Designing an antibody Fv against a Chloroflexota nucleotidyltransferase domain-containing protein

Target sequence: MSAAQKQGVSADTLNKIVEKLVALASPSKIILFGSNARGEATPRSDLDILVIERELTTQHAEALRLGRALRHFMLPIDLVVVSETQFNRYRQVPGTVYYNSQKEGRVLYAQ

Starting Fv, numbered sequentially along each chain: VH: QVQLQESGPGLVKPSQTLSLTCTVSAYSITGEGLWNWIRQHPGKGLEWIGYINAGGNTFYNPSLKSRVTISRDTSKNQFSLKLSSVTAADTAVYYCARLGLSSPANSWGQGTTLTVSS VL: DIQMTQSPSSLSASVGDRVTITCRASQNVLNYLAWYQQKPGKVPKPLIYSASKLHSGVPSRFSGSGSGTDFTLTISSLQPEDVATYFCHQSFSRPFTFGAGTKLELK

Predicted starting complex, target first:
């Protein structure tokens, strides 16, 4: 049983979220991070998802657009959307979500 | 019940551009799923050509070396394939398909045979 | 690109036999693995999605298992109408790729 299934979010639900994101955007990678990736999630935990896109014009607008599309799942999804350039720039900086997702994240989708 | 139907020529001469259209009924191409083109060479397996997603983003198999364009006309609920500079190696049955990544969304057209011949 | 290697390339079996077909991915594809059945002159028919989930209308004698790199399609008791070629397909990473197929024949 996956950590997500055991802690309140099924693998099937994660797959549906990934499929929605791939249908609406151009992700090169989607990473589950935070407590769900570590197997430490509680029912109150956010579902932390990093979406890496090859090209990204406006991070905030894209995060809002994709977040709205995921609203129907009725889950506390914390969606972070970044370009590959931004991810690569900070993935080695301790304390960032990029560093933590690279070190402890679970890849849900890769191009 | 989503239905897909390929249309286009059955015979194309070398160096010409192949143009195929997939007409989709009973479901919108802006809905859930990936809208794919897939081909099958005579006596061989299946090769993914590319897809257009609900957002209109396109992705292509690198093996086709930028000879491919996939586009859509949402007002006609159609998506199309253009393959330029065809050779005999492009002879195949061409399918359009609605596919999910890990969901049960899965519908195929009946396929259309393309022969590249002088 | 992720290569999908199917084994065996062909096999013969009798009605009632348990048939096992394997698919190995060159890289981890998680559970983004599908199985298709194709009969001569026909379009591929989906059997399994998400490695182990049965498509609607597919007989329960079909099952899929595995995750990551090693996957198996099983027919628990072969029927005459199961004579076909079977393909695996990964949708984890673009380009999406298919196995070369396993041709199943009746003894």
């Amino acid at each position: 049983m996956s950590a997500a299934q055991k802690q309140g979010v099924s693998a099937d639900t994660l797959n549906k979220i990934v499929e929605k994101l791939v249908a609406l955007a151009s992700p090169s990678k989607i990473i589950l991070f935070g407590s769900n990736a570590r197997g430490e999630a509680t029912p109150r935990s956010d579902l932390d998802i990093l979406v890496i896109e090859r090209e990204l014009t406006t991070q905030h607008a894209e995060a809002l657009r994709l977040g709205r599309a995921l609203r129907h799942f009725m889950l506390p999804i914390d969606l972070v959307v970044v370009s590959e350039t931004q991810f690569n720039r900070y993935r080695q900086v301790p304390g960032t979500v990029y560093y933590n997702s690279q070190k402890e994240g679970r890849v849900l989708y890769a191009q | 019940q989503v239905q897909l139907q390929e249309s286009g020529p059955g015979l194309v001469k070398p160096s010409q551009t192949l143009s195929l259209t997939c007409t989709v009924s009973a479901y919108s191409i802006t809905g859930e799923g990936l809208w794919n083109w897939i081909r099958q060479h005579p006596g061989k397996g299946l090769e993914w050509i590319g897809y257009i997603n609900a957002g209109g983003n396109t992705f292509y198999n690198p093996s086709l070396k930028s000879r491919v364009t996939i586009s859509r006309d949402t007002s006609k609920n159609q998506f199309s394939l253009k393959l330029s500079s065809v050779t005999a190696a492009d002879t195949a049955v061409y399918y359009c398909a609605r596919l999910g990544l890990s969901s049960p969304a899965n519908s195929w057209g009946q396929g259309t045979t393309l022969t590249v011949s002088s | 690109d992720i290569q999908m290697t199917q084994s065996p390339s062909s096999l013969s079996a009798s009605v009632g036999d348990r048939v096992t077909i394997t698919c190995r991915a060159s890289q981890n594809v998680l559970n983004y693995l599908a199985w298709y059945q194709q009969k001569p002159g026909k379009v591929p028919k989906p059997l399994i999605y998400s490695a182990s989930k049965l498509h609607s209308g597919v007989p329960s004698r079909f099952s899929g298992s595995g995750s990551g790199t090693d996957f198996t399609l099983t027919i628990s008791s072969l029927q005459p109408e199961d004579v076909a070629t079977y393909f695996c397909h990964q949708s984890f990473s673009r380009p999406f790729t298919f196995g070369a197929g396993t041709k199943l024949e009746l003894k």

All structures and outcomes here are computed predictions, and none has been confirmed by experiment.

Problem: The starting Fv is our first reference. A mutant changes heavy asparagine 57 to arginine and heavy serine 102 to leucine. Asn57, in CDR-H2, grazes target Leu24, Ala25 and Ser26, while Ser102, in CDR-H3, rests on target Asn15. Would you expect this to destabilise the complex?

Solution: Yes, the complex is predicted to be less stable, so both changes are dropped. No reliable binding arrangement emerges, and either larger side chain could be responsible.

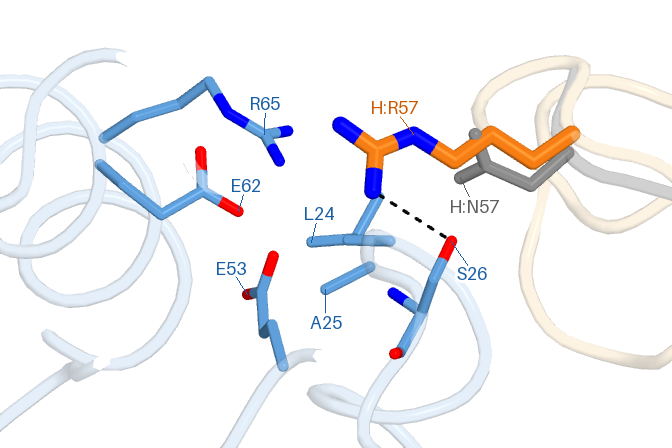
Heavy asparagine 57 to arginine near target Leu24, Ala25 and Ser26, with the old side chain gray, the new one orange and target residues blue. The close-ups each come from a single predicted structure, whose polar contacts are dashed; the text counts only contacts that most of the models share.

Problem: Is there any binding benefit from changing the same two residues, heavy asparagine 57 to lysine and heavy serine 102 to arginine?

Solution: None. The pair is a predicted liability and is discarded. The docking is again uncertain, perhaps because long, positively charged side chains fit poorly where small neutral ones sat.

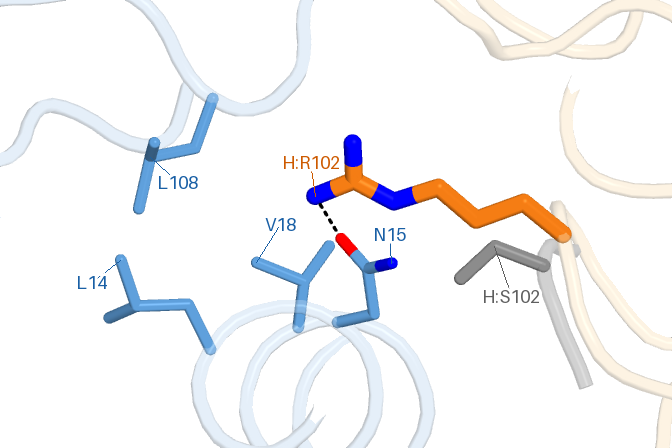
Heavy serine 102 to arginine near target Asn15, Val18 and Leu108.

Problem: Light Tyr32, in CDR-L1, lies against target Asn15 and hydrogen-bonds to the target's Leu108 backbone. Light Ser91 just reaches target Tyr109. How would you rate tyrosine 32 to tryptophan with serine 91 to phenylalanine for affinity?

Solution: Negative, by prediction, and the reference stays. The mutant finds no convincing placement, possibly because the added bulk crowds the interface.

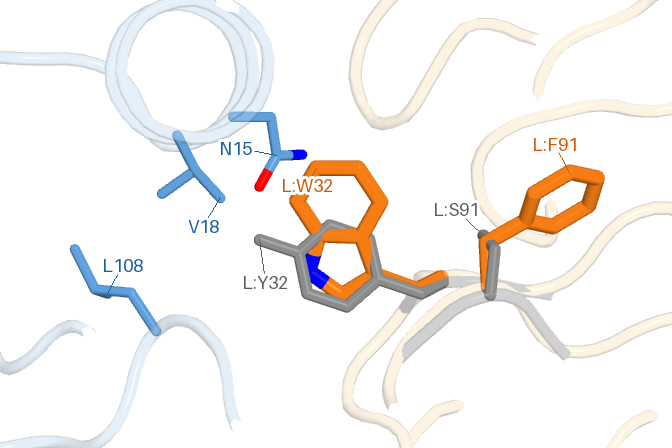
Light tyrosine 32 to tryptophan and serine 91 to phenylalanine, overlaid on the reference pose near target Asn15, Val18 and Leu108.

Problem: In CDR-H1, heavy Glu32 has no lasting target contact, and Gly33 brushes target Ala23. Do glutamate 32 to aspartate and glycine 33 to serine improve, impair or maintain binding?

Solution: Predicted binding improves, making this the new reference. Asp32 meets target Lys20 in a salt bridge, Ser33 still brushes Ala23, and heavy Leu34 gains contact with that alanine. The shorter acid may position its charge better, though serine could also help shape the loop.

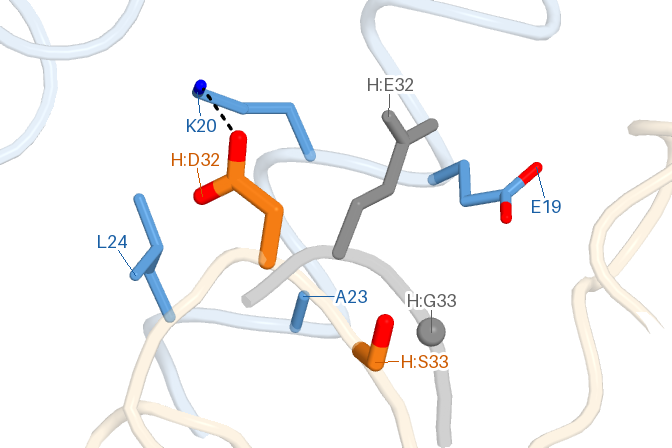
Heavy glutamate 32 to aspartate and glycine 33 to serine near target Lys20 and Ala23.

Problem: Heavy Leu34 covers target Val22 and Ala23, and light Phe92 lies on target Tyr109 and Ala110. Would leucine 34 to proline with phenylalanine 92 to leucine destabilise the complex?

Solution: Yes, predicted stability falls sharply, and neither is kept. With no dependable structure, we can only infer that proline distorts the backbone or that nonpolar contact is lost.

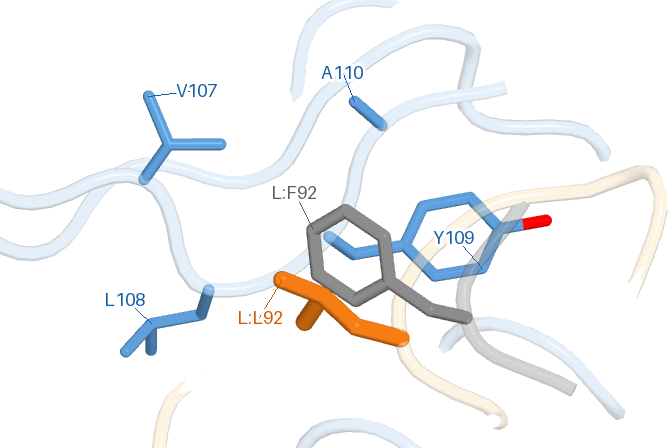
Light phenylalanine 92 to leucine near target Tyr109 and Ala110.

Problem: Heavy Gly55 shares a backbone hydrogen bond with target Ala23, and heavy Asn57 now hydrogen-bonds to target Ser26. Is there any benefit from glycine 55 to alanine with asparagine 57 to tyrosine?

Solution: Yes, a predicted benefit, and both carry forward. Ala55 touches target Leu24, while Tyr57 spreads over Ala25 and Ser26. Where the target's helix gives way to a loop, a methyl group and a flat ring seem worth more than the hydrogen bonds they replace.

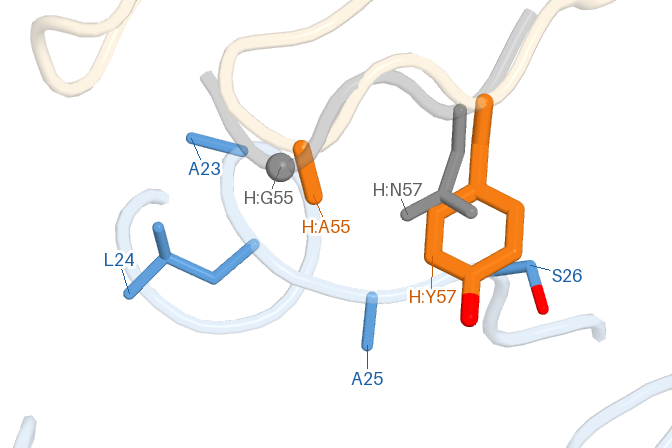
Heavy glycine 55 to alanine and asparagine 57 to tyrosine near target Leu24, Ala25 and Ser26.

Problem: Heavy Gly31 makes no consistent target contact. Heavy Ser102 touches target Asn15 and bonds through its backbone to target Glu19. How would you rate glycine 31 to aspartate with serine 102 to tyrosine?

Solution: Positive for predicted affinity, so this becomes the reference. Tyr102 keeps the backbone bond, lies along target Asp12, Asn15 and Lys16, and hydrogen-bonds to Asp12. Asp31 only skims target Leu24, and a few contacts elsewhere fade. A ring with a polar tip plausibly suits this polar helix face, although the two changes are not separated.

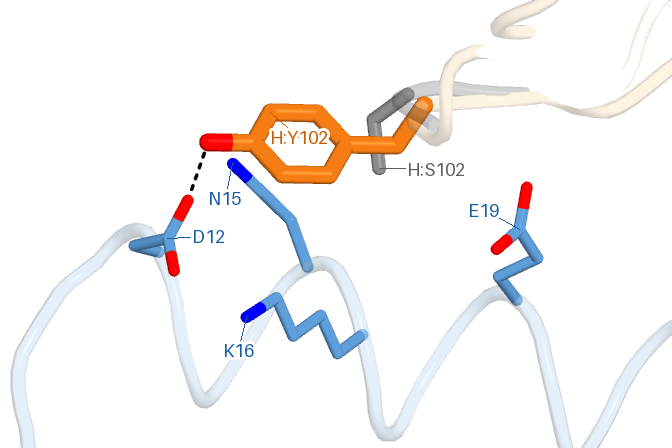
Heavy serine 102 to tyrosine near target Asp12, Asn15, Lys16 and Glu19.

Problem: Light Tyr32 now both touches and hydrogen-bonds to target Asn15. Light Arg94, in CDR-L3, bonds to target Tyr109 and the Pro27 backbone. What do tyrosine 32 to aspartate and arginine 94 to serine do to binding?

Solution: They are predicted to impair it severely and are dropped. No trustworthy complex forms, perhaps because the shorter side chains cannot reach those partners.

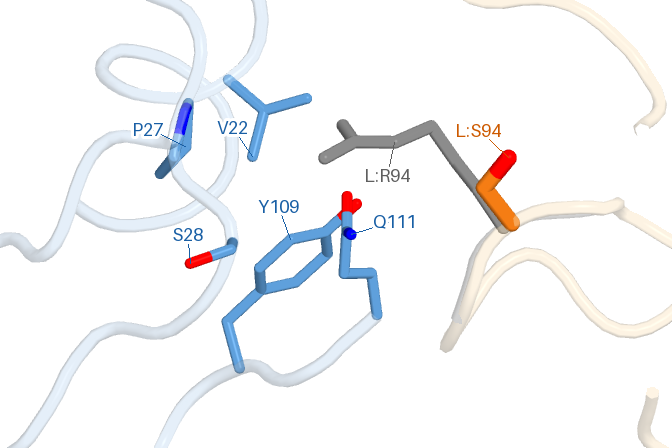
Light arginine 94 to serine, overlaid on the reference pose near target Pro27, Tyr109 and Gln111.

Problem: Heavy Asp32 pairs with target Lys20, and heavy Tyr102 spans target Asp12, Asn15 and Lys16. Would aspartate 32 to valine with tyrosine 102 to leucine destabilise the complex?

Solution: Yes, the modelled complex is less stable, and the reference stands. Val32 touches target Lys20 and Ala23 but cannot form a salt bridge. Leu102 retains Asn15 and the Glu19 backbone bond but loses Asp12 and Lys16, and the light chain lets go of Asn15. New contacts elsewhere apparently cannot repay these losses.

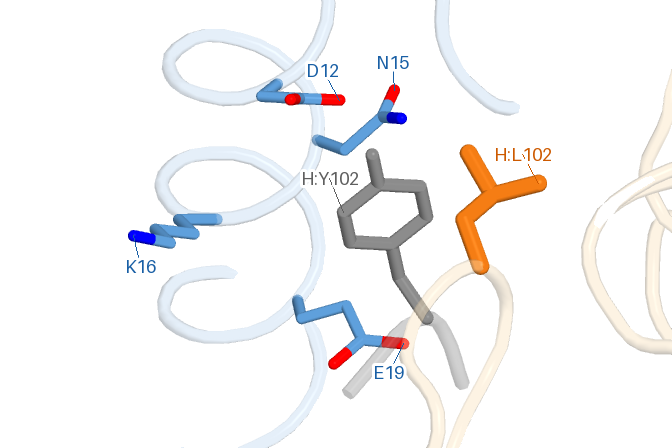
Heavy tyrosine 102 to leucine near target Asp12, Asn15, Lys16 and Glu19.

Problem: Light Phe92 now only skirts target Leu108, Tyr109 and Ala110, while light Arg94 bonds to target Pro27 and Tyr109. Is there any benefit from phenylalanine 92 to tyrosine with arginine 94 to valine?

Solution: None. They are a large predicted liability and are set aside. The binding position is unresolved. Valine cannot make arginine's side-chain hydrogen bonds, a plausible but unisolated cause.

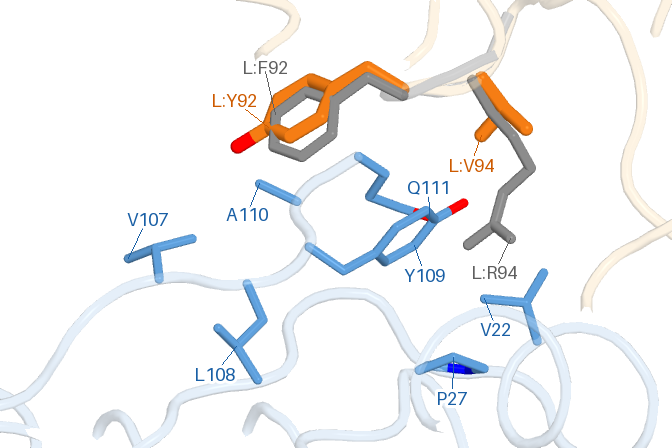
Light phenylalanine 92 to tyrosine and arginine 94 to valine, overlaid on the reference pose near target Pro27, Tyr109 and Ala110.

Problem: Light Tyr32 engages target Asn15, and light Lys53, in CDR-L2, forms a salt bridge with target Asp12. How would you rate tyrosine 32 to phenylalanine with lysine 53 to leucine?

Solution: Null, with predicted affinity about level, so the reference is retained. Phe32 still rests on Asn15 without the hydrogen bond, and Leu53 leaves the target. The hydroxyl and this salt bridge both appear dispensable.

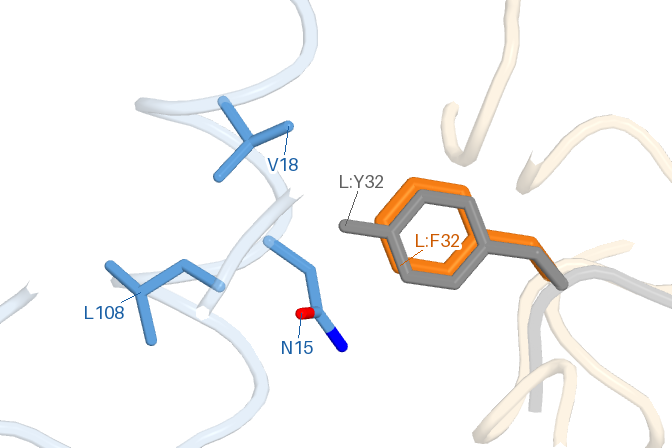
Light tyrosine 32 to phenylalanine near target Asn15, Val18 and Leu108.

Problem: Heavy Ala55 sits against target Leu24, and heavy Gly100 grazes target Glu19. Do alanine 55 to phenylalanine and glycine 100 to tyrosine improve, impair or maintain binding?

Solution: Predicted binding is greatly impaired, and both are discarded. The Fv has no clear docking position, suggesting that at least one site lacks room for a ring.

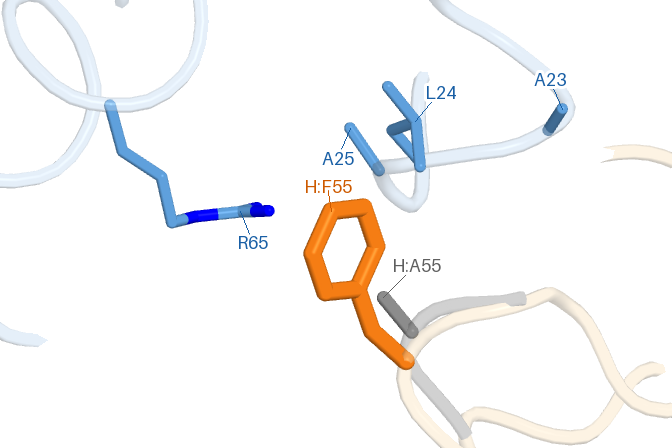
Heavy alanine 55 to phenylalanine, overlaid on the reference pose near target Ala23, Leu24 and Ala25.

Problem: Heavy Ser33 and Tyr51 lightly touch target Ala23 and Val22, respectively. Would serine 33 to histidine with tyrosine 51 to phenylalanine destabilise the complex?

Solution: Yes, markedly so in the prediction, and neither is kept. Both slight contacts persist and the light chain even gains some, so the contacts do not explain the drop.

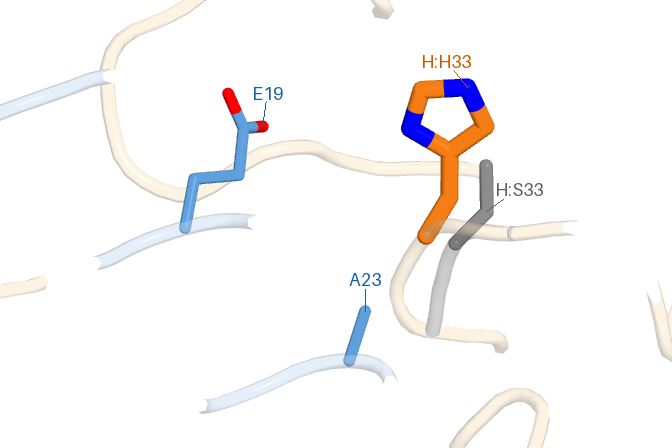
Heavy serine 33 to histidine near target Glu19 and Ala23.

Problem: Heavy Ser33 borders target Ala23, and light Tyr32 holds target Asn15. Is there any benefit from serine 33 to valine with tyrosine 32 to asparagine?

Solution: None. The predicted cost is large, and the reference stays. Val33 still borders Ala23, but Asn32 falls away from the target and heavy Tyr102 loses target Asp12. The light-chain ring may help seat the Fv, though valine could also be at fault.

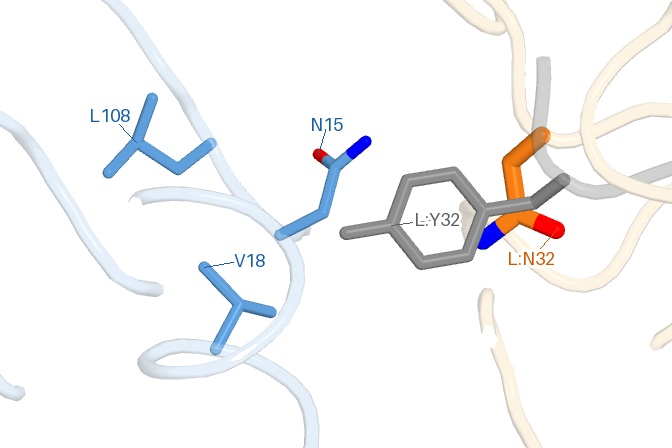
Light tyrosine 32 to asparagine near target Asn15, Val18 and Leu108.

Problem: Heavy Tyr102 covers target Asp12, Asn15 and Lys16, and light Tyr32 also contacts Asn15. How would you rate tyrosine 102 to asparagine with tyrosine 32 to phenylalanine?

Solution: Strongly negative for predicted affinity, so both are dropped. Asn102 loses Asp12 and Lys16, Phe32 only skims Asn15 and Leu108, and heavy Ser103 loses its backbone bond to target Glu19. Since Phe32 was tolerated earlier, removing the ring at 102 is the likelier cause.

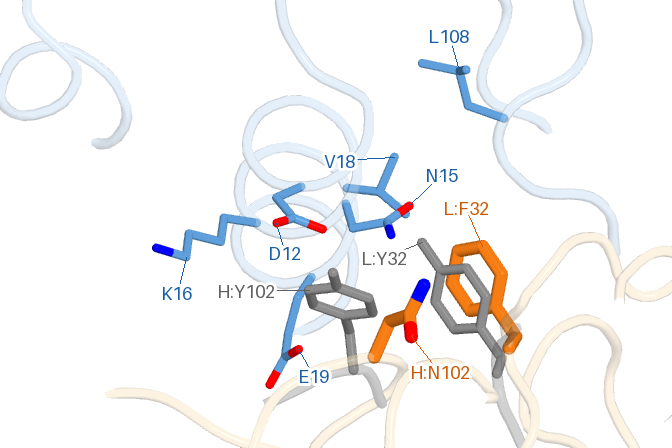
Heavy tyrosine 102 to asparagine and light tyrosine 32 to phenylalanine near target Asp12, Asn15, Lys16 and Leu108.

Problem: Heavy Asp32 pairs with target Lys20. Heavy Leu101 lies on target Glu19 and Val22, with a backbone bond to Glu19. What do aspartate 32 to glutamine and leucine 101 to phenylalanine do to binding?

Solution: They impair predicted binding badly and are not adopted. Phe101 additionally reaches target Val18 and Tyr109, but neutral Gln32 gives up the salt bridge. The lost charge pair or an overfilled site may outweigh the extra contact.

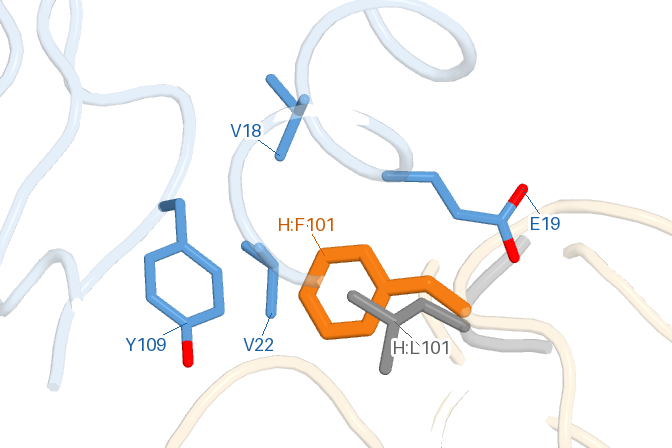
Heavy leucine 101 to phenylalanine near target Val18, Glu19, Val22 and Tyr109.

Problem: Heavy Asn53 touches target Ala23 and hydrogen-bonds to the backbone of Val22, Ala23 and Ala25. Heavy Gly100 grazes target Glu19. Would asparagine 53 to histidine with glycine 100 to serine destabilise the complex?

Solution: Yes, predicted stability drops steeply, and the reference remains. The Fv docks differently, with His53 at target Phe73, Met74 and Leu75, and Ser100 out of contact. Histidine probably cannot reproduce the compact amide's bonds, though serine may contribute.

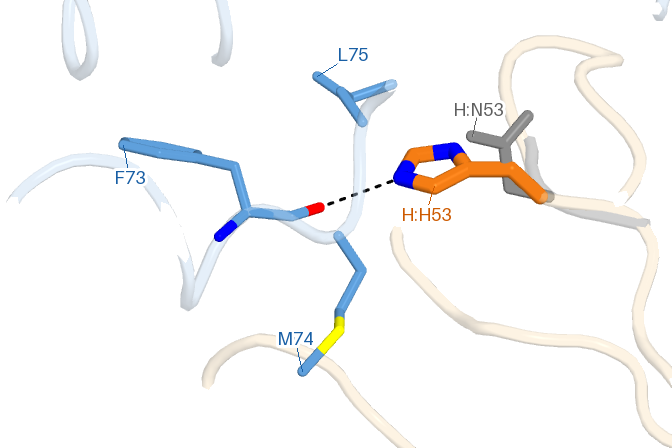
Heavy asparagine 53 to histidine near target Phe73, Met74 and Leu75, with the reference overlaid on the mutant's pose.

Problem: In CDR-L1, light Val29 has no stable target contact, and Leu30 just reaches target Leu108. Is there any benefit from valine 29 to isoleucine with leucine 30 to isoleucine?

Solution: Yes, a predicted benefit, and both are kept. Neither isoleucine steadily touches the target. Heavy Asp32 sits against target Lys20 again, while light Asn31 loses a bond to target Asn15. These contacts leave the gain unexplained, though loop shape may matter.

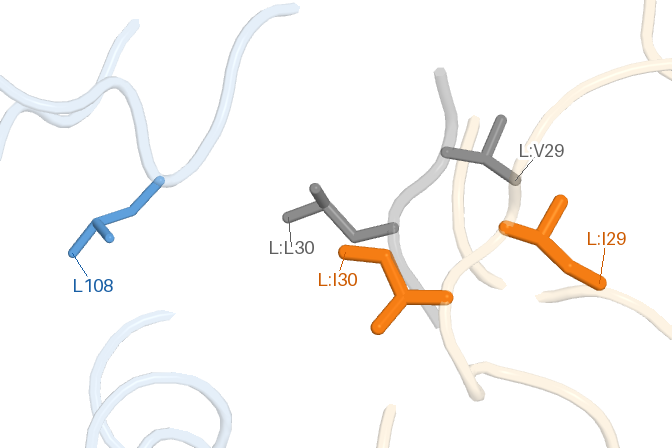
Light valine 29 to isoleucine and leucine 30 to isoleucine near target Leu108.

This last mutant is the best overall, with a confidently modelled interface and far better predicted binding than the start. It carries heavy Asp31, Asp32, Ser33, Ala55, Tyr57 and Tyr102, plus light Ile29 and Ile30.

Final sequence: VH: QVQLQESGPGLVKPSQTLSLTCTVSAYSITDDSLWNWIRQHPGKGLEWIGYINAAGYTFYNPSLKSRVTISRDTSKNQFSLKLSSVTAADTAVYYCARLGLYSPANSWGQGTTLTVSS VL: DIQMTQSPSSLSASVGDRVTITCRASQNIINYLAWYQQKPGKVPKPLIYSASKLHSGVPSRFSGSGSGTDFTLTISSLQPEDVATYFCHQSFSRPFTFGAGTKLELK

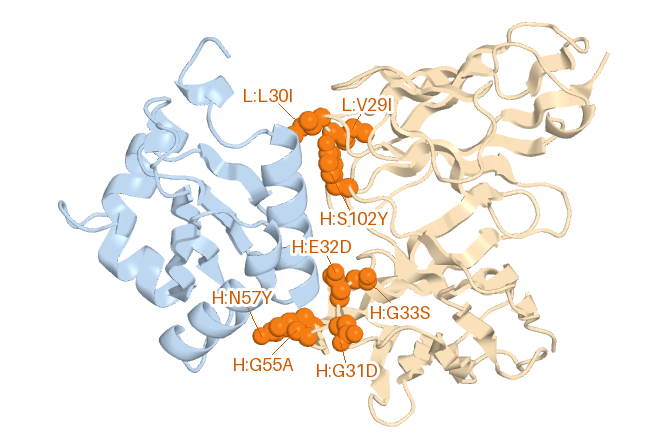
The whole final complex, with the target pale blue, the binder pale orange and the changed side chains as orange spheres.

The predictions favor a binder that follows the target's helix from Asp12 to Leu24. They favor tyrosine at heavy 102 across its polar face, an aromatic ring at light 32 against target Asn15, and aspartate at heavy 32 opposite target Lys20. Heavy 101 to 103 hydrogen-bond to target Glu19, and leucines at heavy 34 and 101 cover target Val22. At the helix end, the preferred set is heavy Asn53 bonding to the target backbone, small Ala55 on target Leu24, and Tyr57 over target Ala25 and Ser26. Light Ser93 and Arg94 hold target Gln111, with the arginine also bonding to Tyr109.

Because changes came in pairs, individual preferences remain inferences. Still, the predictions argue against replacing heavy Asn53 or light Arg94, neutralising heavy Asp32, or removing the rings at heavy 102 and light 32. They also disfavor positive charge at heavy 57, proline at heavy 34, and added bulk at heavy 33, 55, 100 and 101.